# A nanobody against a helical face of a DUF3310 protein

A phenylalanine on a target helix lay where the binder's CDR1 and CDR2 loops met, in a hydrophobic patch bordered by acidic side chains. The target was a DUF3310 domain-containing protein from an unclassified Lactobacillus, and the binder a 120-residue nanobody. All structures and binding effects described here were computed, not measured.

Target sequence: MEVYDDVNNPRHYTEYYPLQPIDVIENTQMSYNLGQIFKYLVRAPYKNNELEDLKKAKYYVKLLKSEEIKNFLNFPFSKKYIYEFFEKALDKNALSPFIFFNAFDESFANKDDQSFVKLLKEQIESRIEYLS

Starting nanobody: QVQLQESGGGLVQPGGSLRLSCAASGSIRIISSSGWYRQTPGNQRELVATINVVGLIKYADSLKGRFTISRENAENTVYLQMNSLKPEDTAIYYCKYRIVRGSGTSYDYWGQGTQVTVSS

A model of the two together, with the target as the first chain:
Amino acid sequence: MEVYDDVNNPRHYTEYYPLQPIDVIENTQMSYNLGQIFKYLVRAPYKNNELEDLKKAKYYVKLLKSEEIKNFLNFPFSKKYIYEFFEKALDKNALSPFIFFNAFDESFANKDDQSFVKLLKEQIESRIEYLS
Amino acid sequence: QVQLQESGGGLVQPGGSLRLSCAASGSIRIISSSGWYRQTPGNQRELVATINVVGLIKYADSLKGRFTISRENAENTVYLQMNSLKPEDTAIYYCKYRIVRGSGTSYDYWGQGTQVTVSS
């Protein structure tokens, strides 16, 4: 029988993600705000209150500035870590985590910070509406 | 590699219906988006409908209400249900996928096209 330690080994990460979210955040030049968005989106389906986590992610999207997004999109290892994280994710049908993936995938080639924010907002709001 | 298999086109009378399908196979890690475009001779391909990895759907404005996109994740297949077909819907319909193959990037893949002809 496995006993979960949600403080030291959060089950919502270790059960679904071979690559831990904190390792992605620390190796991709994510700002605090962007790291919070990533964290809340990837844990949302597994914490028993997906709507609350989506609202938290939405709050941090409003705080994003162009410079912090450009730093993330321009950092050479962001592509490696983001694609590897989602390619290795065990639940390919989870919707909220893949909001981050879609925003990155659509925006990375052109380093388009405006599209990145627009896609995050649009998809988070759509998911919130569905769950409400 | 990735292969796309389109089916479901053909000849239909005005007011009729057709259902297009497009199955993707091969080296697929993530389907980022899939959808349908159409093209008439002498014109650029135009969007018909797309559905992305999170289920967000976009339709061309003129087609909303008559066409419905859907997908089956277990079989990596996207469908286009076309109702109330009109002669101006006559075109070659192309499926498109955006796919991560495990190379750390995504690529666009196009089907070979399927003819839809609407005439009396």
């Amino acid at each position: 029988m496995e006993v979960y330690d949600d403080v030291n080994n959060p089950r919502h990460y270790t059960e679904y993600y071979p690559l831990q979210p904190i390792d992605v955040i620390e190796n991709t030049q994510m700002s605090y705000n962007l790291g919070q968005i990533f964290k809340y989106l990837v844990r949302a389906p597994y914490k028993n209150n997906e709507l609350e986590d989506l609202k938290k992610a939405k709050y941090y999207v409003k705080l994003l500035k162009s410079e912090e997004i450009k730093n993330f999109l321009n950092f050479p290892f962001s592509k490696k870590y983001i694609y590897e994280f989602f390619e290795k994710a065990l639940d390919k049908n989870a919707l909220s985590p893949f909001i981050f993936f879609n925003a990155f995938d659509e925006s990375f080639a052109n380093k388009d910070d405006q599209s990145f924010v627009k896609l995050l907002k649009e998809q988070i709001e759509s998911r919130i509406e569905y769950l409400s | 590699q990735v292969q796309l298999q389109e089916s479901g086109g053909g000849l239909v009378q005005p007011g009729g219906s057709l259902r297009l399908s497009c199955a993707a196979s091969g080296s697929i890690r993530i389907i980022s988006s899939s959808g349908w475009y159409r093209q008439t001779p002498g014109n650029q391909r135009e969007l018909v409908a797309t559905i992305n990895v999170v289920g967000l759907i976009k339709y061309a404005d003129s087609l909303k209400g008559r066409f419905t996109i859907s997908r089956e994740n277990a079989e990596n297949t996207v469908y286009l249900q076309m109702n109330s077909l009109k002669p101006e819907d006559t075109a070659i319909y192309y499926c498109k996928y955006r796919i991560v193959r495990g190379s750390g990037t995504s690529y666009d893949y196009w089907g070979q096209g399927t003819q839809v002809t609407v005439s009396s």

Numbering runs sequentially along each chain and follows no antibody scheme. Each trial began from the working design, the best up to that point.

## The hydrophobic patch and its rim

Trial 1 changed binder serine 32 to phenylalanine and leucine 56 to glutamine. The serine had hydrogen-bonded to target Asp105, and the leucine had rested against target Glu122. The predicted consequence for complex formation was a large loss. No reliable pose emerged, though a ring may have been too bulky for the serine's polar niche.

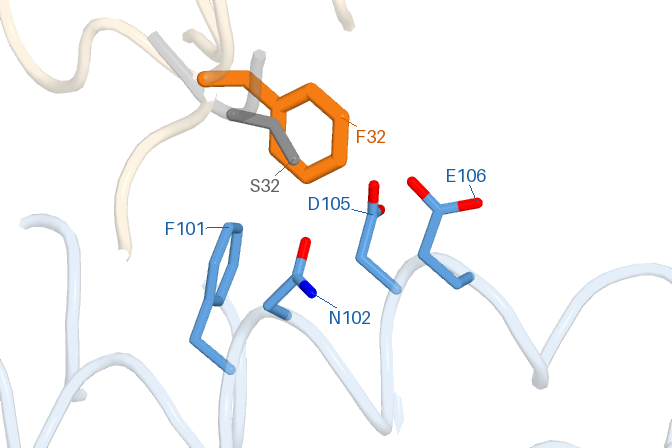
Serine 32 to phenylalanine, with the old side chain gray, the new one orange, and target Phe101, Asn102, Asp105 and Glu106 blue. Dashes in these pictures mark polar contacts in a single prediction; a bond that most other predictions lack is treated as absent in the text.

Trial 2 changed valine 100 to asparagine, glycine 102 to asparagine and glycine 104 to phenylalanine, all in CDR3. The valine had packed against target Tyr83, Glu87 and Phe101, while both glycines had grazed Glu87. The outcome was a large loss of computed binding. The binder could not be placed with confidence, perhaps because an amide suited the aromatic surface poorly or the loop needed its flexible glycines.

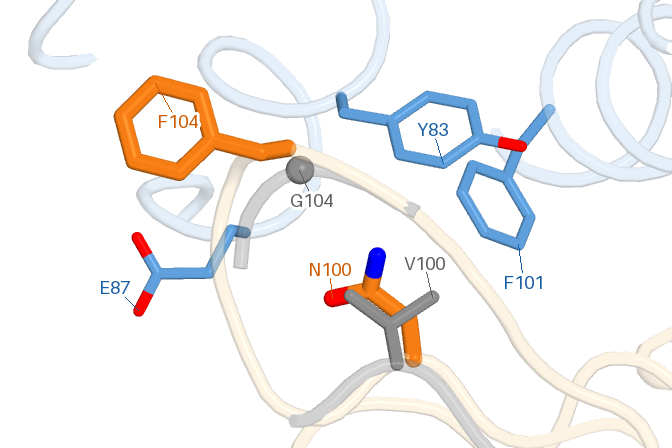
Valine 100 to asparagine and glycine 104 to phenylalanine, near target Tyr83, Glu87 and Phe101.

Trial 3 changed valine 53 to alanine, glycine 104 to lysine and threonine 105 to glutamate. The valine had sat on target Phe98, and the other two had brushed target Lys79 and Tyr83. This variant was predicted to bind far less tightly than the working design. Its pose was uncertain. Alanine would cover less of the target ring, but either new charge could also have contributed.

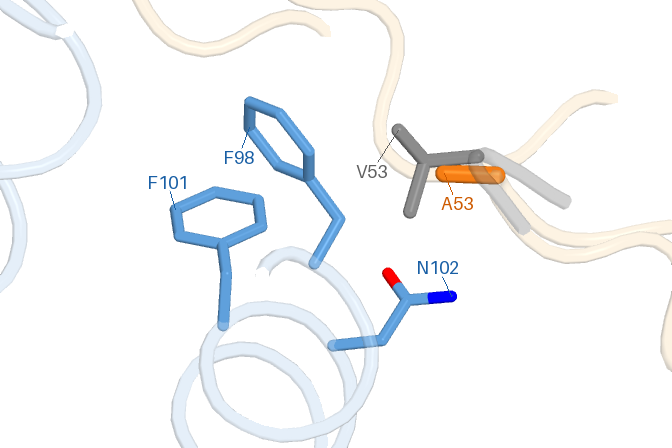
Valine 53 to alanine, beside target Phe98, Phe101 and Asn102.

Trial 4 changed valine 54 to glutamate and glycine 102 to asparagine. The valine had contacted target Phe98, Ile99 and Gln123, whereas the glycine had scarcely reached target Glu87. Modelled complex formation suffered heavily, and no dependable pose resulted. Stripping water from a carboxylate against a hydrophobic surface was a plausible cost.

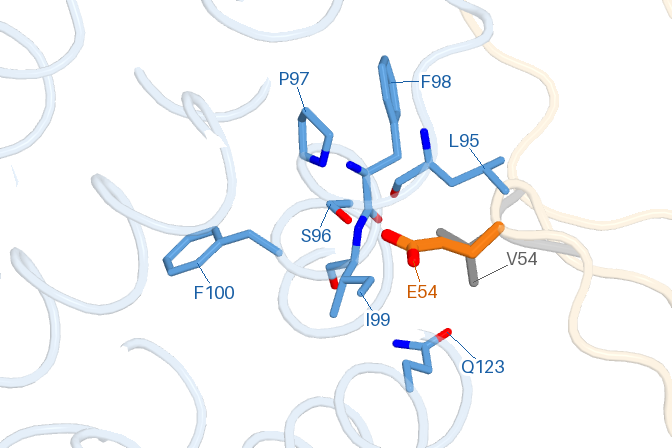
Valine 54 to glutamate, laid onto the earlier pose near target Leu95, Phe98, Ile99 and Gln123.

## CDR3 at target Asp105

Trial 5 changed arginine 98 to tyrosine and serine 106 to phenylalanine. Both had engaged target Asp105, the arginine by a salt bridge and the serine by a hydrogen bond. The outcome was a steep fall in predicted binding. No convincing complex formed, possibly because the target carboxylate had lost its countercharge and gained bulky neighbours.

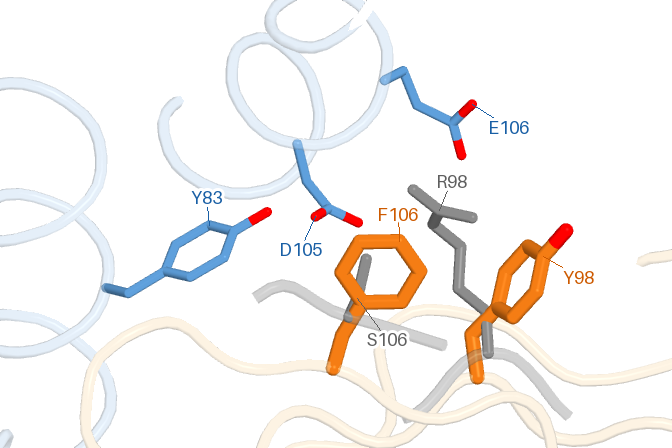
Serine 106 to phenylalanine and arginine 98 to tyrosine, with target Tyr83, Asp105 and Glu106.

Trial 6 changed glycine 104 to arginine and serine 106 to tryptophan. The glycine had skimmed target Lys79, Tyr83 and Glu87, and the serine had bonded to target Asp105. The variant was expected to bind much more weakly than the working design. Its placement was unresolved, so crowding of CDR3 against the target remained only an inference.

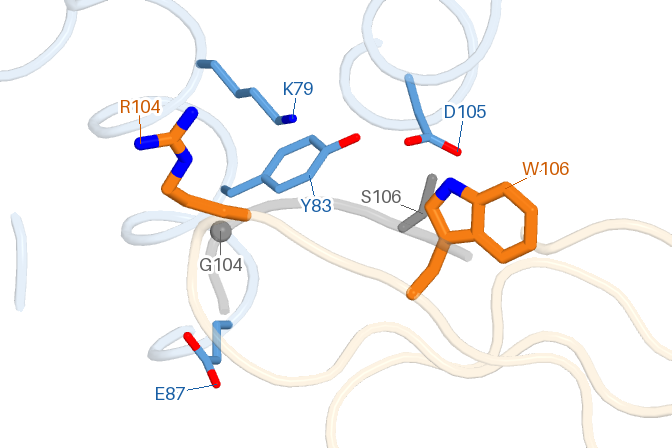
Glycine 104 to arginine and serine 106 to tryptophan, with target Lys79, Tyr83, Glu87 and Asp105.

## CDR1 and the neighbouring loops

Trial 7 changed arginine 29 to serine and leucine 56 to methionine. The arginine had made only glancing contact with target Glu87 and Lys92, and the leucine had leaned on target Glu122. The computed consequence was a gain in binding, and both replacements entered the working design.

Binder Ser29 and the backbone of binder Gly102 now hydrogen-bonded to target Glu87, and the methionine lay against target Gln123. Binder Val53 and Asn73 reached target Asn102 and Asn93, respectively. These additions apparently outweighed the losses, which included the bonds from binder Ser32 and Ser106 to target Asp105.

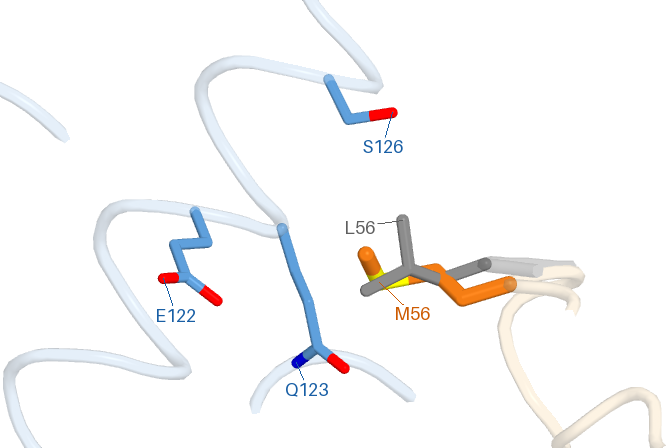
Leucine 56 to methionine, near target Glu122, Gln123 and Ser126.

Trial 8 changed isoleucine 30 to tyrosine and glycine 102 to tryptophan. The isoleucine had nestled among target Phe86, Glu87, Phe98 and Phe101, and the glycine backbone had bonded to that glutamate. The outcome was a large loss of predicted binding. In a shifted pose, the tryptophan covered target Tyr83, Phe86, Glu87 and Phe101, leaving the tyrosine on target Lys92 and Phe98. Binder Val53 came off that last ring. The new aromatics may have competed for one patch.

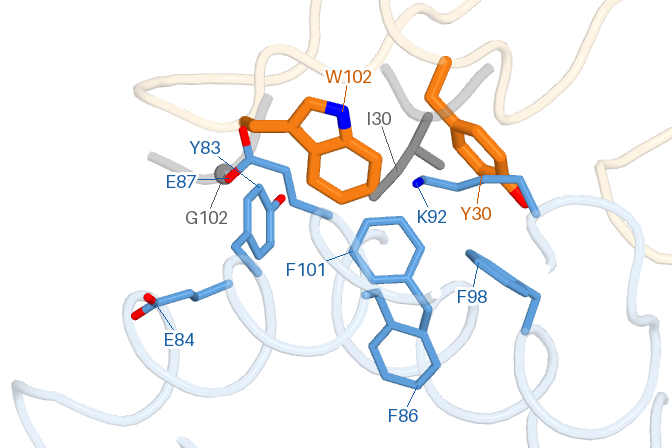
Isoleucine 30 to tyrosine and glycine 102 to tryptophan, among target Tyr83, Phe86, Glu87, Lys92, Phe98 and Phe101.

Trial 9 changed isoleucine 30 to phenylalanine, serine 32 to asparagine and serine 33 to isoleucine. The isoleucine had occupied the aromatic patch, binder Ser32 had only grazed target Phe101 and Asp105, and binder Ser33 had lacked a steady partner. The variant was predicted to bind more tightly, and all three replacements were kept.

Binder Phe30 packed against target Phe86, Lys92, Phe98 and Phe101. The asparagine touched target Phe101 and hydrogen-bonded to target Asn102 and Asp105, while binder Ile33 met target Glu106. Ring packing and the amide's longer reach may both have helped, but their contributions could not be separated.

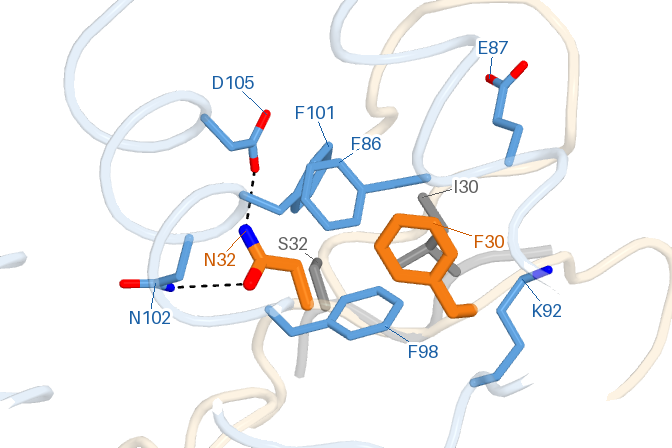
Isoleucine 30 to phenylalanine and serine 32 to asparagine, with target Phe86, Phe98, Phe101, Asn102 and Asp105.

## The polar edges of the site

Trial 10 changed isoleucine 33 to glutamate and serine 106 to arginine. The isoleucine had touched target Glu106, and the serine by then hydrogen-bonded to target Tyr83 and once more to Asp105. The predicted effect on complex formation was a severe loss, with no trustworthy pose. Repulsion between the glutamates, or crowding by the arginine, could have been responsible.

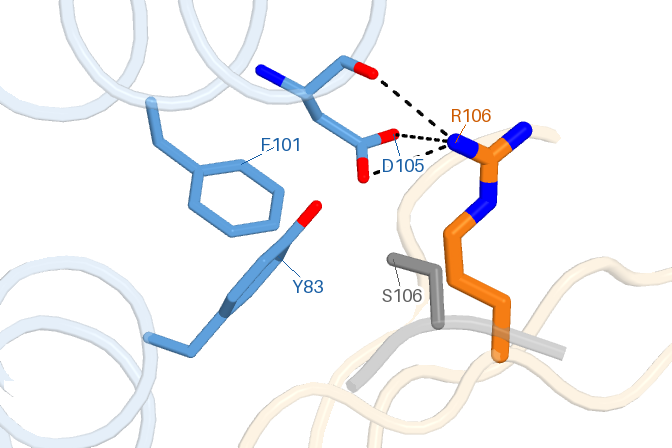
Serine 106 to arginine, beside target Tyr83, Phe101 and Asp105.

Trial 11 changed methionine 56 to isoleucine and serine 103 to arginine. The methionine had spanned target Glu122 and Gln123, and the serine backbone had bonded to target Glu87. The outcome was a gain in computed binding, and both replacements were carried forward. Isoleucine retained the Gln123 contact and arginine the backbone bond, so the contacts did not explain the gain. A positive charge near an acidic surface may have helped, though no new salt bridge appeared.

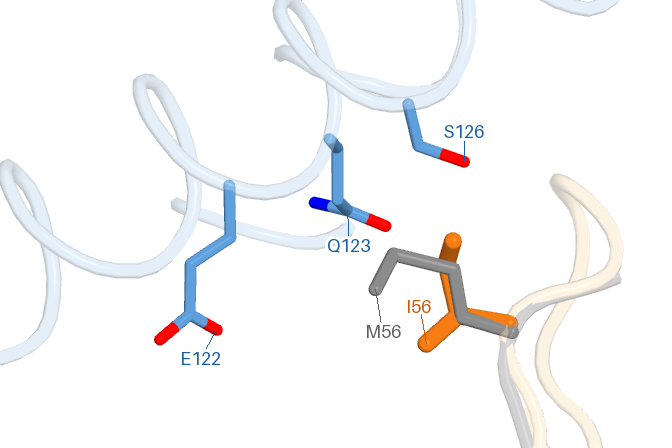
Methionine 56 to isoleucine, near target Glu122, Gln123 and Ser126.

Trial 12 changed serine 29 to valine, arginine 103 to lysine and serine 106 to phenylalanine. The first had by then only brushed target Glu87, the second had bonded to it through the backbone, and the third had linked target Tyr83 and Asp105. The variant was modelled as binding far less tightly than the working design. Valine packed against target Glu87 and lysine preserved the backbone bond. The phenylalanine touched target Tyr83 without the serine's hydrogen bonds, and binder Thr105 lost its bond to target Lys79, suggesting that packing could not replace this polar network.

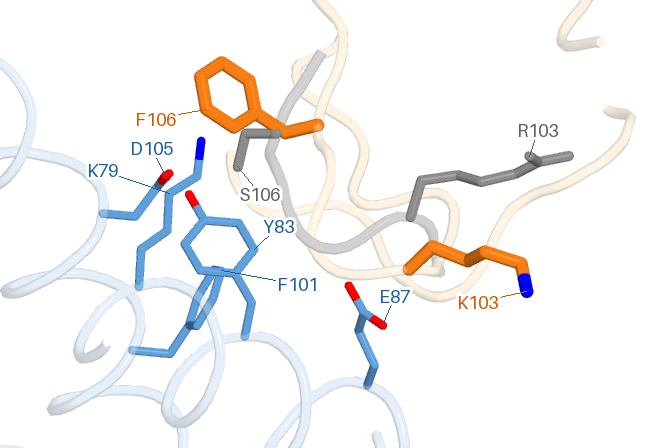
Serine 106 to phenylalanine and arginine 103 to lysine, with target Lys79, Tyr83, Glu87 and Asp105.

Trial 13 changed arginine 98 to asparagine and threonine 105 to phenylalanine. The arginine had paired with target Asp105, and the threonine had hydrogen-bonded to target Lys79. Predicted complex formation fell sharply. No firm pose was found, but neither replacement had the chemistry to reproduce the old interaction.

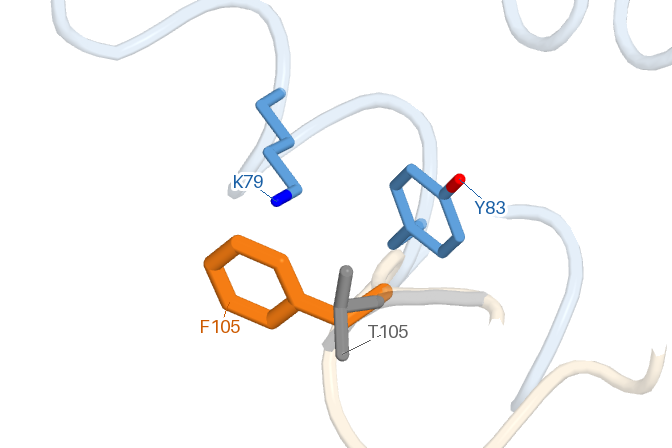
Threonine 105 to phenylalanine, laid onto the earlier pose beside target Lys79 and Tyr83.

Trial 14 changed arginine 98 to lysine and serine 106 to glycine. Both had held target Asp105, and the serine also target Tyr83. The outcome was a loss of predicted binding. Lysine formed its salt bridge with target Glu106 instead, and glycine kept only the backbone bond to Tyr83. Retaining a positive charge and a small residue was apparently not enough once both had let go of the aspartate.

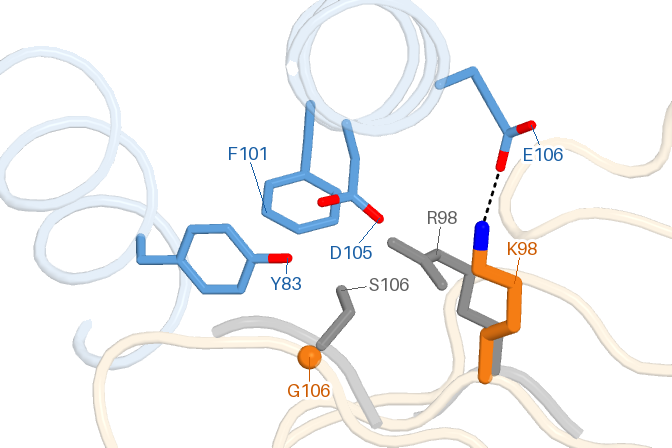
Serine 106 to glycine and arginine 98 to lysine, with target Tyr83, Asp105 and Glu106.

Trial 15 changed asparagine 32 back to serine and serine 106 to lysine. The asparagine had bonded to target Asn102 and Asp105, and the serine to target Tyr83 and Asp105. The variant was expected to bind much less tightly than the working design and had no settled pose. Earlier designs had docked with binder Ser32, making lysine the likelier cause, though the shorter reach at 32 may have added to the loss.

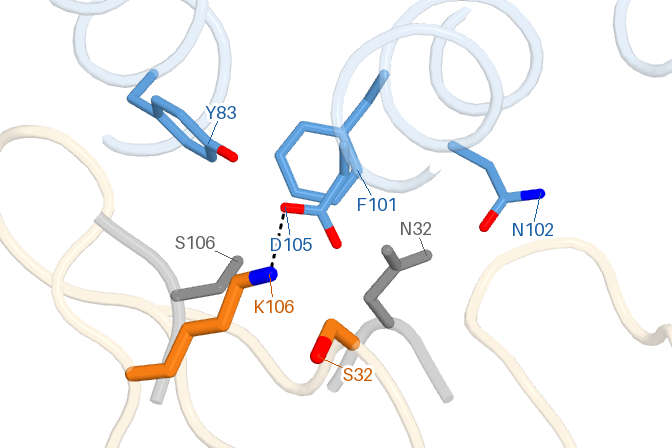
Serine 106 to lysine and asparagine 32 to serine, with target Tyr83, Phe101, Asn102 and Asp105.

## Around target Phe86 and Glu87

Trial 16 changed isoleucine 56 to valine, glycine 102 to serine and glycine 104 to proline. The isoleucine had touched target Gln123, the first glycine had grazed target Glu87, and the second had made a backbone bond to it. The computed consequence was a loss of binding. Valine and serine kept similar contacts, proline packed against target Tyr83, Glu84 and Glu87, and binder Ser29 gained bonds to Glu87. However, proline lacks a backbone NH, and the backbone bonds from binder positions 103, 104 and 106 disappeared, probably outweighing those additions.

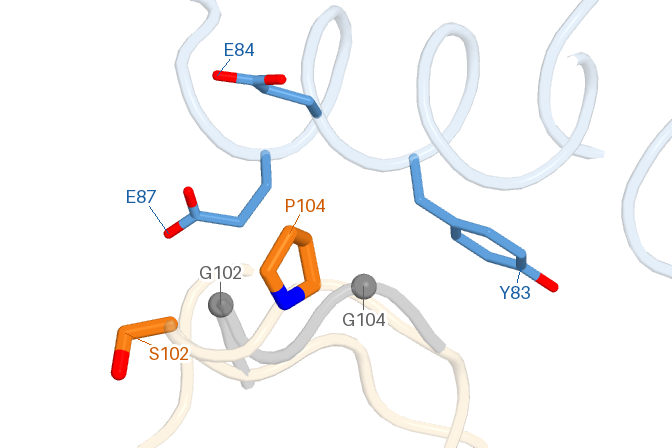
Glycine 104 to proline and glycine 102 to serine, near target Tyr83, Glu84 and Glu87.

Trial 17 changed phenylalanine 30 to aspartate, glycine 102 to arginine and serine 106 to aspartate. The ring had sat among the target's phenylalanines, the glycine near target Glu87, and the serine against target Tyr83 and Asp105. The outcome was a large loss of predicted binding, without a credible pose. One new carboxylate would have faced hydrophobic rings and the other a like charge, both plausible penalties.

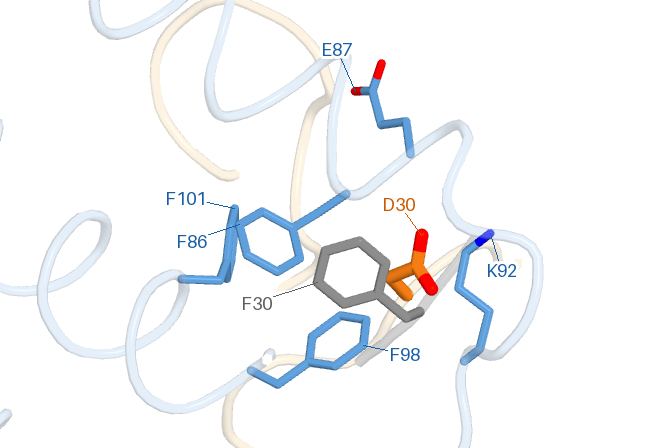
Phenylalanine 30 to aspartate, laid onto the earlier pose among target Phe86, Lys92, Phe98 and Phe101.

## The whole interface

The best design came from trial 11. It carried arginine 29 to serine, isoleucine 30 to phenylalanine, serine 32 to asparagine, serine 33 to isoleucine, leucine 56 to isoleucine and serine 103 to arginine. Its interface was modelled with confidence, and it was predicted to bind far better than the starting nanobody.

Final sequence: QVQLQESGGGLVQPGGSLRLSCAASGSISFINISGWYRQTPGNQRELVATINVVGIIKYADSLKGRFTISRENAENTVYLQMNSLKPEDTAIYYCKYRIVRGRGTSYDYWGQGTQVTVSS

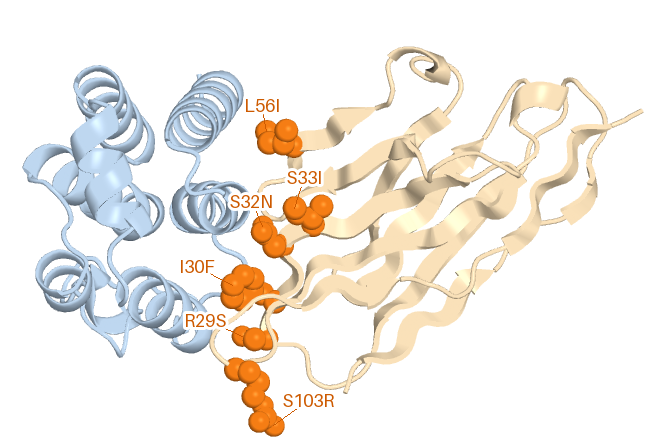
The final complex, with the target pale blue, the binder pale orange and side chains that differ from the start as orange spheres.

The predictions favored hydrophobic cover for target Phe86, Phe98 and Phe101, supplied by binder Phe30, Val53, Val54 and Val100. At the edges, binder Ile33 and Ile56 rested on target Glu106 and Gln123. Around target Asp105, they favored specific polar partners: an amide at binder position 32, arginine at 98 and a small hydroxyl-bearing residue at 106. CDR3 fared best with glycines at 102 and 104, its backbone bonded to target Glu87 and Tyr83, and its Thr105 to target Lys79.

The predictions disfavored polar or charged replacements over the hydrophobic patch, acids facing the acidic rim, and bulky or rigid residues in place of the CDR3 glycines. Every variant that replaced binder Ser106 fared worse. Because replacements always came in groups, these preferences for individual positions remained inferences.